Reading the interface of a minibinder against a BrnT family toxin

The starting design is a helical minibinder of 89 residues, modelled against a bacterial BrnT family toxin.

Target sequence: MWVDDLIWMPDIVEKLAAVHEVTQDEVEEVFRNRPRFRFIESGNIQGEDVYSAEGRTDVGRYLAVFFILKSTCQALIISARKMTGRERKRYGRK

Starting design: MNLLSRFYSGLSEEQRKQLLKELRALGKKYGMPEELLDAYSKRLMADPKSANMVVVINAMDYVPAEEFYEVLSRFFSPSQVKEIRDELE

Here is the predicted structure of the unmutated complex.
């Protein structure tokens, strides 16, 4: 899977900062730092499936980022949060 | 058909109404925007197959995960709730 760019809705940027204390920059860092992608479910629109990106920020925060992959290879960000203990443990195994 | 669509569509209409009522109350408690609550309630009542993980992901941005799963546990079996949780974690 290949992600060329991130699409940001303003209300999502505000929500991530307020609710999860995750910045737009931190999410972009995760995508630059070779994240692990996980399929969540098929979308209603052809080629717009839901995925997560699990990875680290530049300073080492472990994040799970949820997004819709557009047919244009752009990721429409819907949420991001710190990894749960279960996710962090799985991520550390390789 | 996705996991959540299958489970939610398997509920009776009365169970779906009650589940959405409880989830709406929970979202309101935690400040979920009214327009989002209205849009999801309307969509899920009109088309049960439209239930998906995007709705859950967005709800959990406001609602603590354990309270969300507690509400689900009143309508779905323990194994069904575990499957939903496993999808997101």
């Amino acid at each position: 899977m290949w992600v060329d760019d991130l699409i940001w809705m303003p209300d999502i940027v505000e929500k991530l900062a307020a609710v999860h204390e995750v910045t737009q920059d931190e999410v972009e860092e995760v995508f630059r730092n070779r994240p692990r992608f996980r399929f969540i479910e098929s979308g209603n629109i052809q080629g717009e499936d839901v995925y997560s990106a699990e990875g680290r920020t530049d300073v080492g925060r472990y994040l799970a980022v949820f997004f819709i992959l557009k047919s244009t290879c752009q990721a429409l960000i819907i949420s991001a949060r710190k990894m749960t203990g279960r996710e962090r443990k799985r991520y550390g195994r390789k | 058909m996705n996991l959540l669509s299958r489970f939610y569509s398997g509920l009776s209409e009365e169970q779906r109404k009650q589940l959405l009522k409880e989830l709406r109350a929970l979202g309101k408690k935690y400040g979920m925007p009214e327009e989002l609550l209205d849009a999801y309630s309307k969509r899920l009542m009109a088309d049960p197959k439209s239930a998906n993980m995007v709705v859950v992901i967005n709800a959990m941005d406001y609602v603590p995960a354990e309270e969300f799963y507690e509400v689900l546990s009143r309508f779905f079996s323990p194994s069904q709730v575990k499957e939903i949780r496993d999808e997101l974690e």

The binder's fourth helix lies across the target's strands, meeting Ile40, Glu41, Phe66, Ile78 and Ser79, and reaches the target's helical residues Lys15 and His20. The binder's sixth helix and tail meet a region rich in arginine, including the target's Arg38, Arg81, Arg86 and Arg90. All structures and outcomes here come from computation, and none has been measured. Each trial is compared with the baseline, the best design up to that point.

What does Glu35Lys do? The binder's Glu35, in helix 3, has no steady contact with the target.

Result: Predicted binding is essentially unchanged, and the baseline stays. Lys35 makes no steady contact either, which probably explains why reversing the charge matters so little.

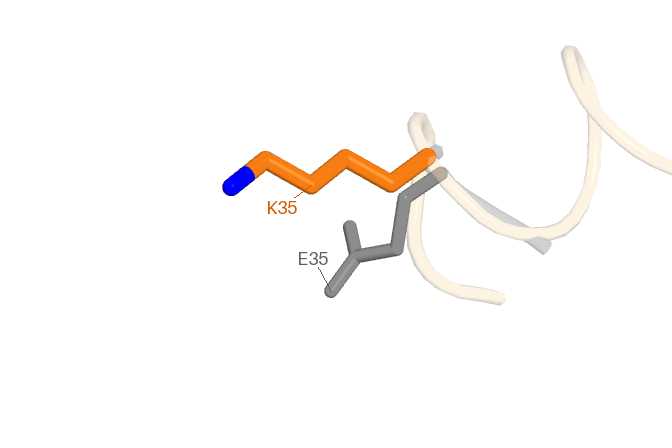
Glu35Lys, with the old side chain gray and the new one orange; target residues, blue in these close-ups, are too distant to be drawn. Dashes in these pictures mark polar contacts in a single prediction; the discussion ignores those that don't recur across predictions.

How does Glu89Leu fare? The binder's terminal Glu89 rests against the target's Thr84 and Glu87, and its backbone hydrogen-bonds to Arg90.

Result: The variant is predicted to bind far worse and is dropped. It cannot be placed reliably on the target. A hydrophobic side chain may suit this charged neighbourhood less well than an acidic one.

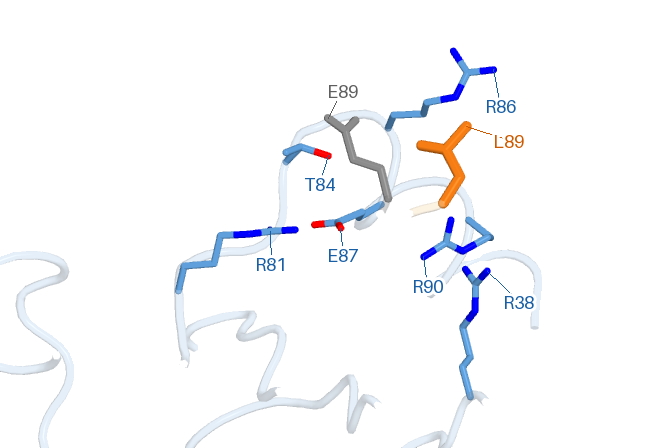
Glu89Leu, with target residues including Thr84, Glu87 and Arg90.

What about Asn2Arg? The binder's Asn2, in the opening loop, only grazes the target's Glu41.

Result: The complex is predicted to be about as stable as before, so Asn2 stays. Arg2 lies against Glu41 and hydrogen-bonds to the target's Asn44, but contacts at this rim seem to add little.

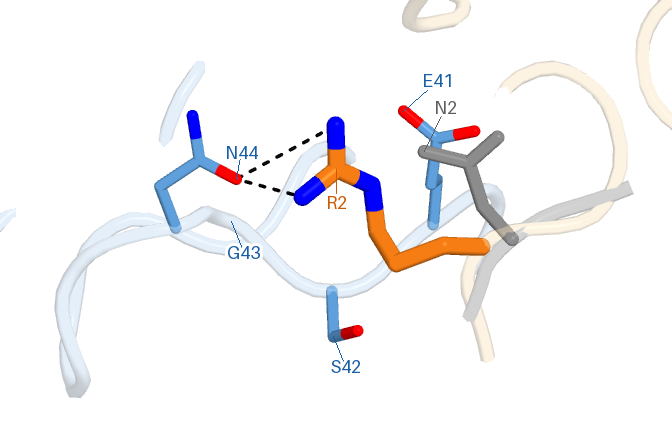
Asn2Arg beside the target's Glu41 and Asn44.

What follows from Glu87Tyr? The binder's Glu87, in helix 6, hydrogen-bonds through its backbone to the target's Arg38.

Result: This is expected to be a much weaker binder, with no dependable docked position, and it is set aside. Tyrosine has the same backbone atoms, so the trouble may lie in fitting a broad, rigid ring here.

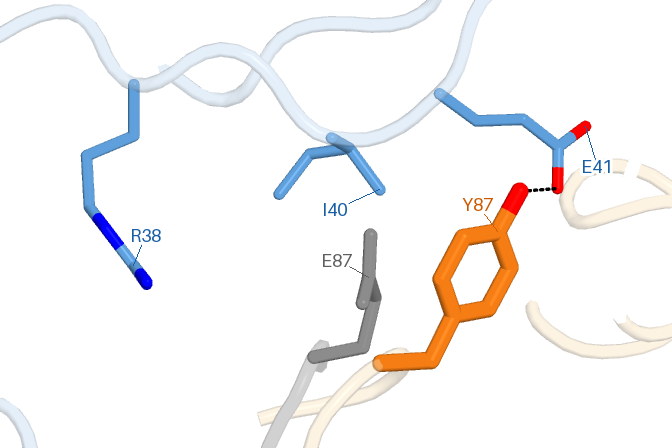
Glu87Tyr near the target's Arg38, Ile40 and Glu41.

How does the binder respond to Asn52Tyr + Met53His + Asn58Gln? Its loop residue Asn52 brushes the target's Glu41 and Asn44. In helix 4, Met53 sits against Ile40 and Glu41, with a backbone hydrogen bond to the latter, while Asn58 hydrogen-bonds to Lys15.

Result: The combination is predicted to destabilize the complex greatly and is rejected. Its placement becomes uncertain. Histidine may cover Ile40 less well than flexible, nonpolar methionine, but no single mutation can be blamed.

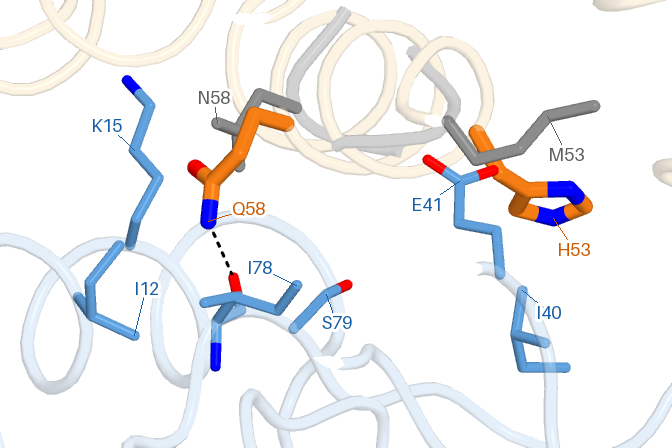
Met53His and Asn58Gln, with target residues including Lys15, Ile40 and Glu41.

What comes of Asn2Glu + Asp86Ser + Glu89Ile? The binder's Asn2 skims the target's Glu41, Asp86 forms a salt bridge with Arg86, and Glu89 meets Thr84, Glu87 and Arg90.

Result: Far worse binding is predicted, with no trustworthy arrangement of the complex, so the baseline holds. Removing two acidic side chains beside the target's arginines is a plausible cause, though the three effects cannot be separated.

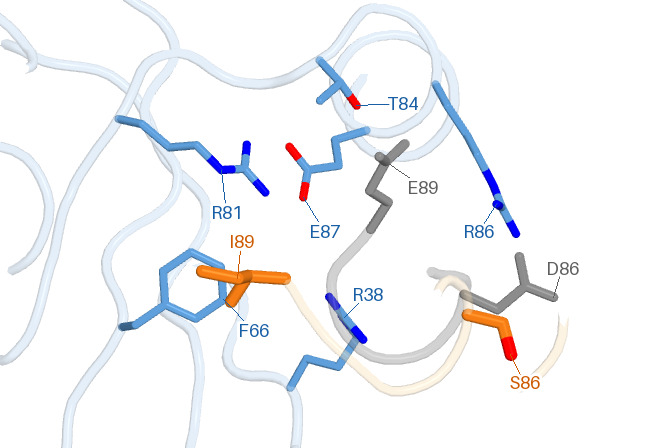
Glu89Ile and Asp86Ser laid onto the earlier design's pose, near the target's Arg81, Thr84, Arg86 and Glu87.

What does Ile57Leu change? The binder's Ile57, in helix 4, nestles against the target's Phe66 and Ile78.

Result: This variant is expected to be a far weaker binder and is discarded. No convincing binding mode emerges. Leucine is just as large and similarly hydrophobic but branches farther from the backbone, suggesting that this patch selects for shape.

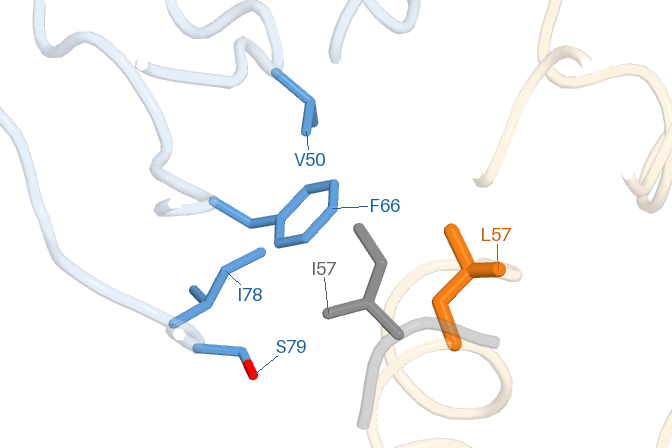
Ile57Leu laid onto the earlier design's pose, facing the target's Val50, Phe66, Ile78 and Ser79.

And Ser5Ala? The binder's Ser5, in helix 1, makes no lasting contact with the target.

Result: The design is predicted to bind better and becomes the baseline. Ala5 also lacks steady target contact, so the interface does not explain the gain. Alanine favors helices and may steady the binder's own fold.

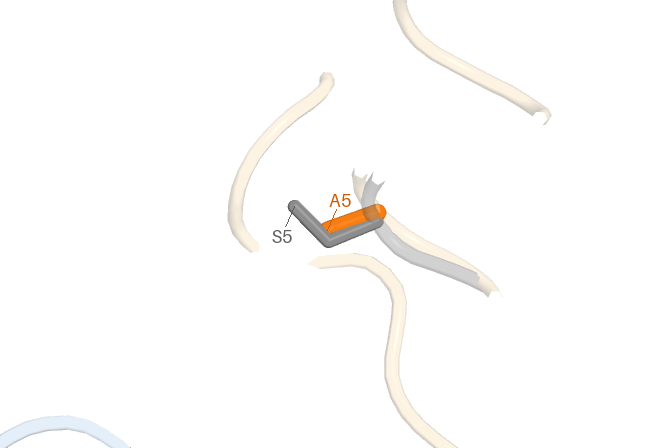
Ser5Ala, with no target residue near enough to be drawn.

What happens with Val54Phe + Asp61Glu + Leu88Met? The binder's Val54 touches the target's Ile78. Asp61 lies against Lys15 in a salt bridge and hydrogen-bonds to His20 and Ser79. The backbone of Leu88 hydrogen-bonds to Arg81.

Result: The set is predicted to destabilize the complex severely and is not kept. The binder's position is left in doubt. Phenylalanine could crowd Ile78, or glutamate could overreach the polar partners of Asp61, but neither is tested alone.

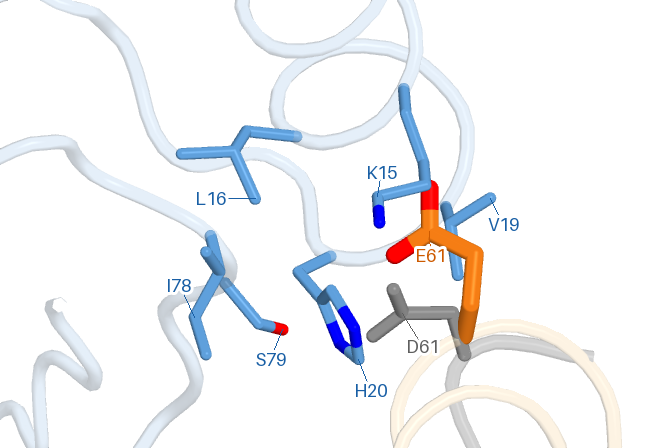
Asp61Glu laid onto the earlier design's pose, with target residues including Lys15, His20 and Ser79.

Where does Glu87Lys lead? The binder's Glu87 still has its backbone hydrogen bond to the target's Arg38.

Result: The variant is expected to be a stronger binder, and Lys87 joins Ala5 in the baseline. Lysine keeps the Arg38 bond, leans on the target's Ile40 and hydrogen-bonds to that residue's backbone. Its slender chain probably fits where tyrosine's ring does not, and its amino group can donate a bond that glutamate cannot.

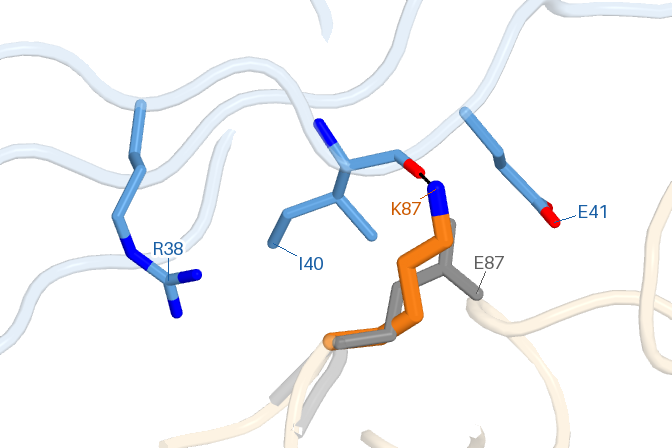
Glu87Lys beside the target's Arg38, Ile40 and Glu41.

What is the effect of Leu36Asp + Lys42Arg + Met60Leu? The binder's Leu36 and Lys42 are in helix 3 and Met60 is in helix 4, all without steady target contacts.

Result: Together they are predicted to stabilize the complex, and all three are carried forward. Asp36 and Arg42 still make no steady contact, while Leu60 lightly touches the target's His20. Elsewhere, the binder's Leu88 now settles against Ile40 and Phe66, and Glu89 loses touch with the target's Glu87. Better hydrophobic packing at the tail may explain the gain, which cannot be assigned to one mutation.

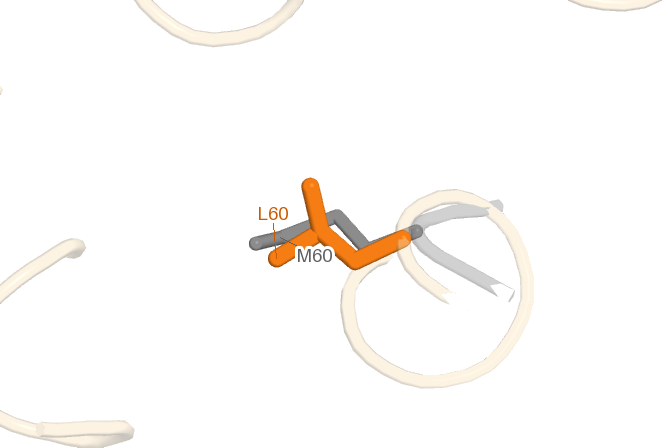
Met60Leu, with no target residue close enough to be drawn.

How does Leu4Met + Asn52Ser + Arg74Lys compare? The binder's Leu4 in helix 1 and Arg74 in helix 5 have no regular target partners, and Asn52 grazes the target's Glu41.

Result: The design is predicted to bind worse, so the baseline stands. Met4 and Ser52 each brush Glu41, and Lys74 has no steady contact. These small differences do not account for the loss.

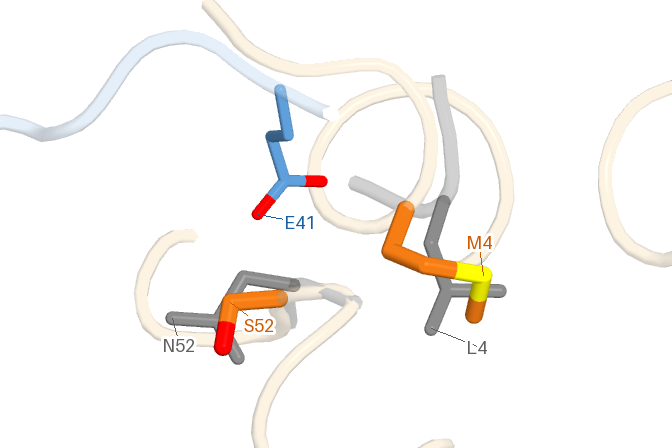
Asn52Ser and Leu4Met near the target's Glu41.

What does Asn2Arg do on the current baseline? The binder's Asn2 now rests more fully against the target's Glu41.

Result: Predicted binding is again about level, and the mutation is left out. Arg2 keeps the Glu41 contact and adds a hydrogen bond to the target's Asn44. An exposed bond may merely replace one made with water.

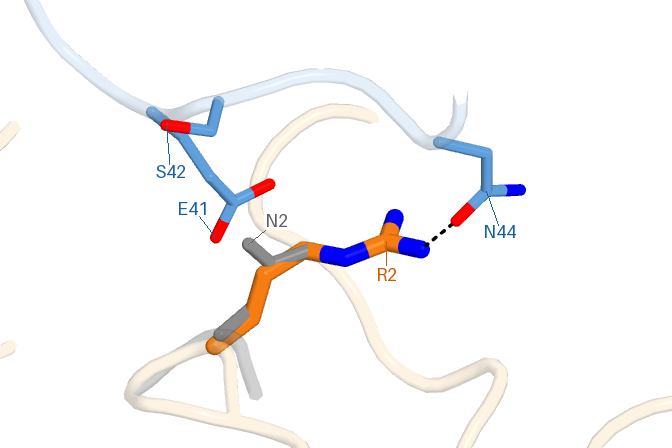
Asn2Arg with the target's Glu41, Ser42 and Asn44.

What about Met53Ile + Asp61Ser + Leu88Phe? The binder's Met53 meets the target's Ile40 and Glu41, Asp61 engages Lys15, His20 and Ser79, and Leu88 touches Ile40 and Phe66 while bonding to Arg81.

Result: A much weaker binder is expected, one with no reliable placement, and it is passed over. Serine cannot form the salt bridge, and both hydrophobic replacements change shape beside Ile40. Any of these could contribute.

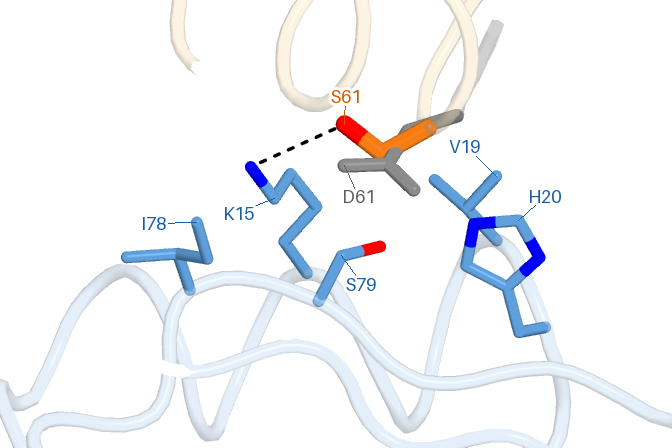
Asp61Ser, with target residues including Lys15, His20 and Ser79.

What does Asn52Ser do alone? The binder's Asn52, just before helix 4, has only a glancing contact with the target's Glu41.

Result: The mutation is predicted to destabilize the complex and is not adopted. It could therefore account for the earlier loss with Leu4Met + Asn52Ser + Arg74Lys. Ser52 grazes Glu41 much as before, so the contacts offer no explanation; asparagine may help shape the loop.

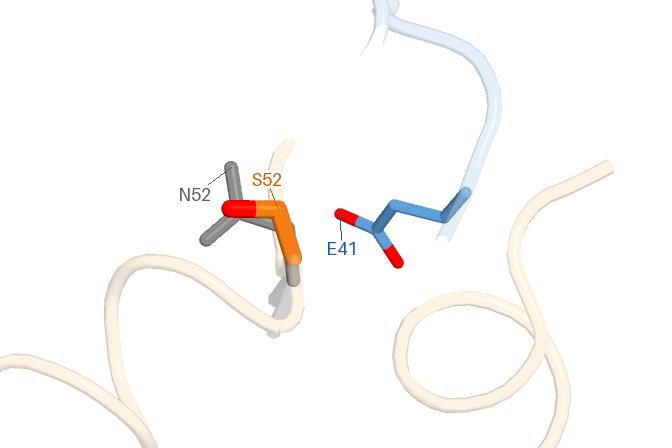
Asn52Ser next to the target's Glu41.

How does Leu60Val + Asp61Gln + Leu88Lys fare? The binder's Leu60 skims the target's His20, Asp61 bonds to Lys15, His20 and Ser79, and Leu88 meets Ile40, Phe66 and Arg81.

Result: The variant is predicted to bind far worse, and the baseline remains. Its docking is unresolved. Glutamine removes the charge facing Lys15, lysine brings a charge to a hydrophobic patch, and valine is less suited to a helix, so several causes are possible.

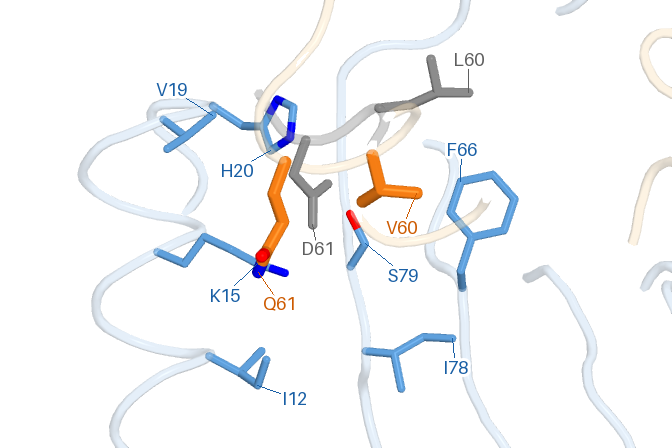
Asp61Gln and Leu60Val laid onto the earlier design's pose, with target residues including Lys15, Val19, His20 and Ser79.

The best design overall carries Ser5Ala + Leu36Asp + Lys42Arg + Met60Leu + Glu87Lys. It is predicted to bind far better than the start, with a confidently modelled interface.

Final design: MNLLARFYSGLSEEQRKQLLKELRALGKKYGMPEEDLDAYSRRLMADPKSANMVVVINALDYVPAEEFYEVLSRFFSPSQVKEIRDKLE

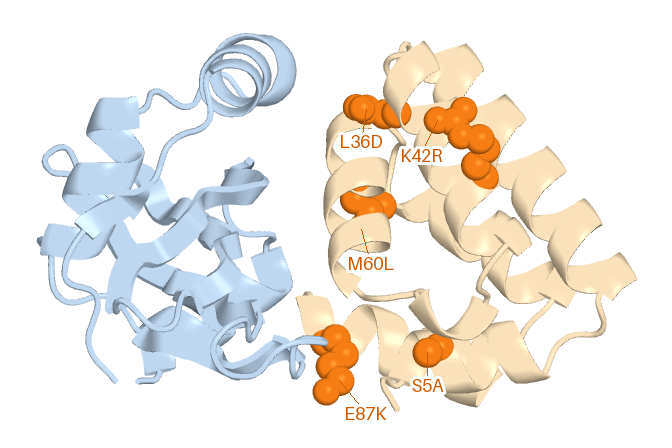
The whole final complex, with the target pale blue, the binder pale orange and the side chains that differ from the start as orange spheres.

What does this target want from a binder? The predictions favor closely fitting hydrophobic side chains over its Ile40, Phe66 and Ile78, supplied by the binder's Met53, Val54, Ile57 and Leu88. The evidence is clearest at position 57, where even leucine fares badly. Around the target's Lys15, the favored design has Asn58 as a hydrogen-bond partner, Tyr62 packed against Lys15 and Val19, and the short, acidic Asp61, which also reaches His20 and Ser79. Every variant replacing Asp61 or Leu88 is predicted to bind far worse, though each carries other mutations too.

At the binder's tail, the predictions favor acidic Asp86 and Glu89 beside the target's arginines, and a flexible lysine at 87 that reaches the backbone of the target's Ile40. They disfavor tyrosine at 87, leucine at 89 and serine at 52. Arginine at position 2 adds a bond without a predicted benefit, whereas alanine at position 5 is predicted to help without any steady contact with the target.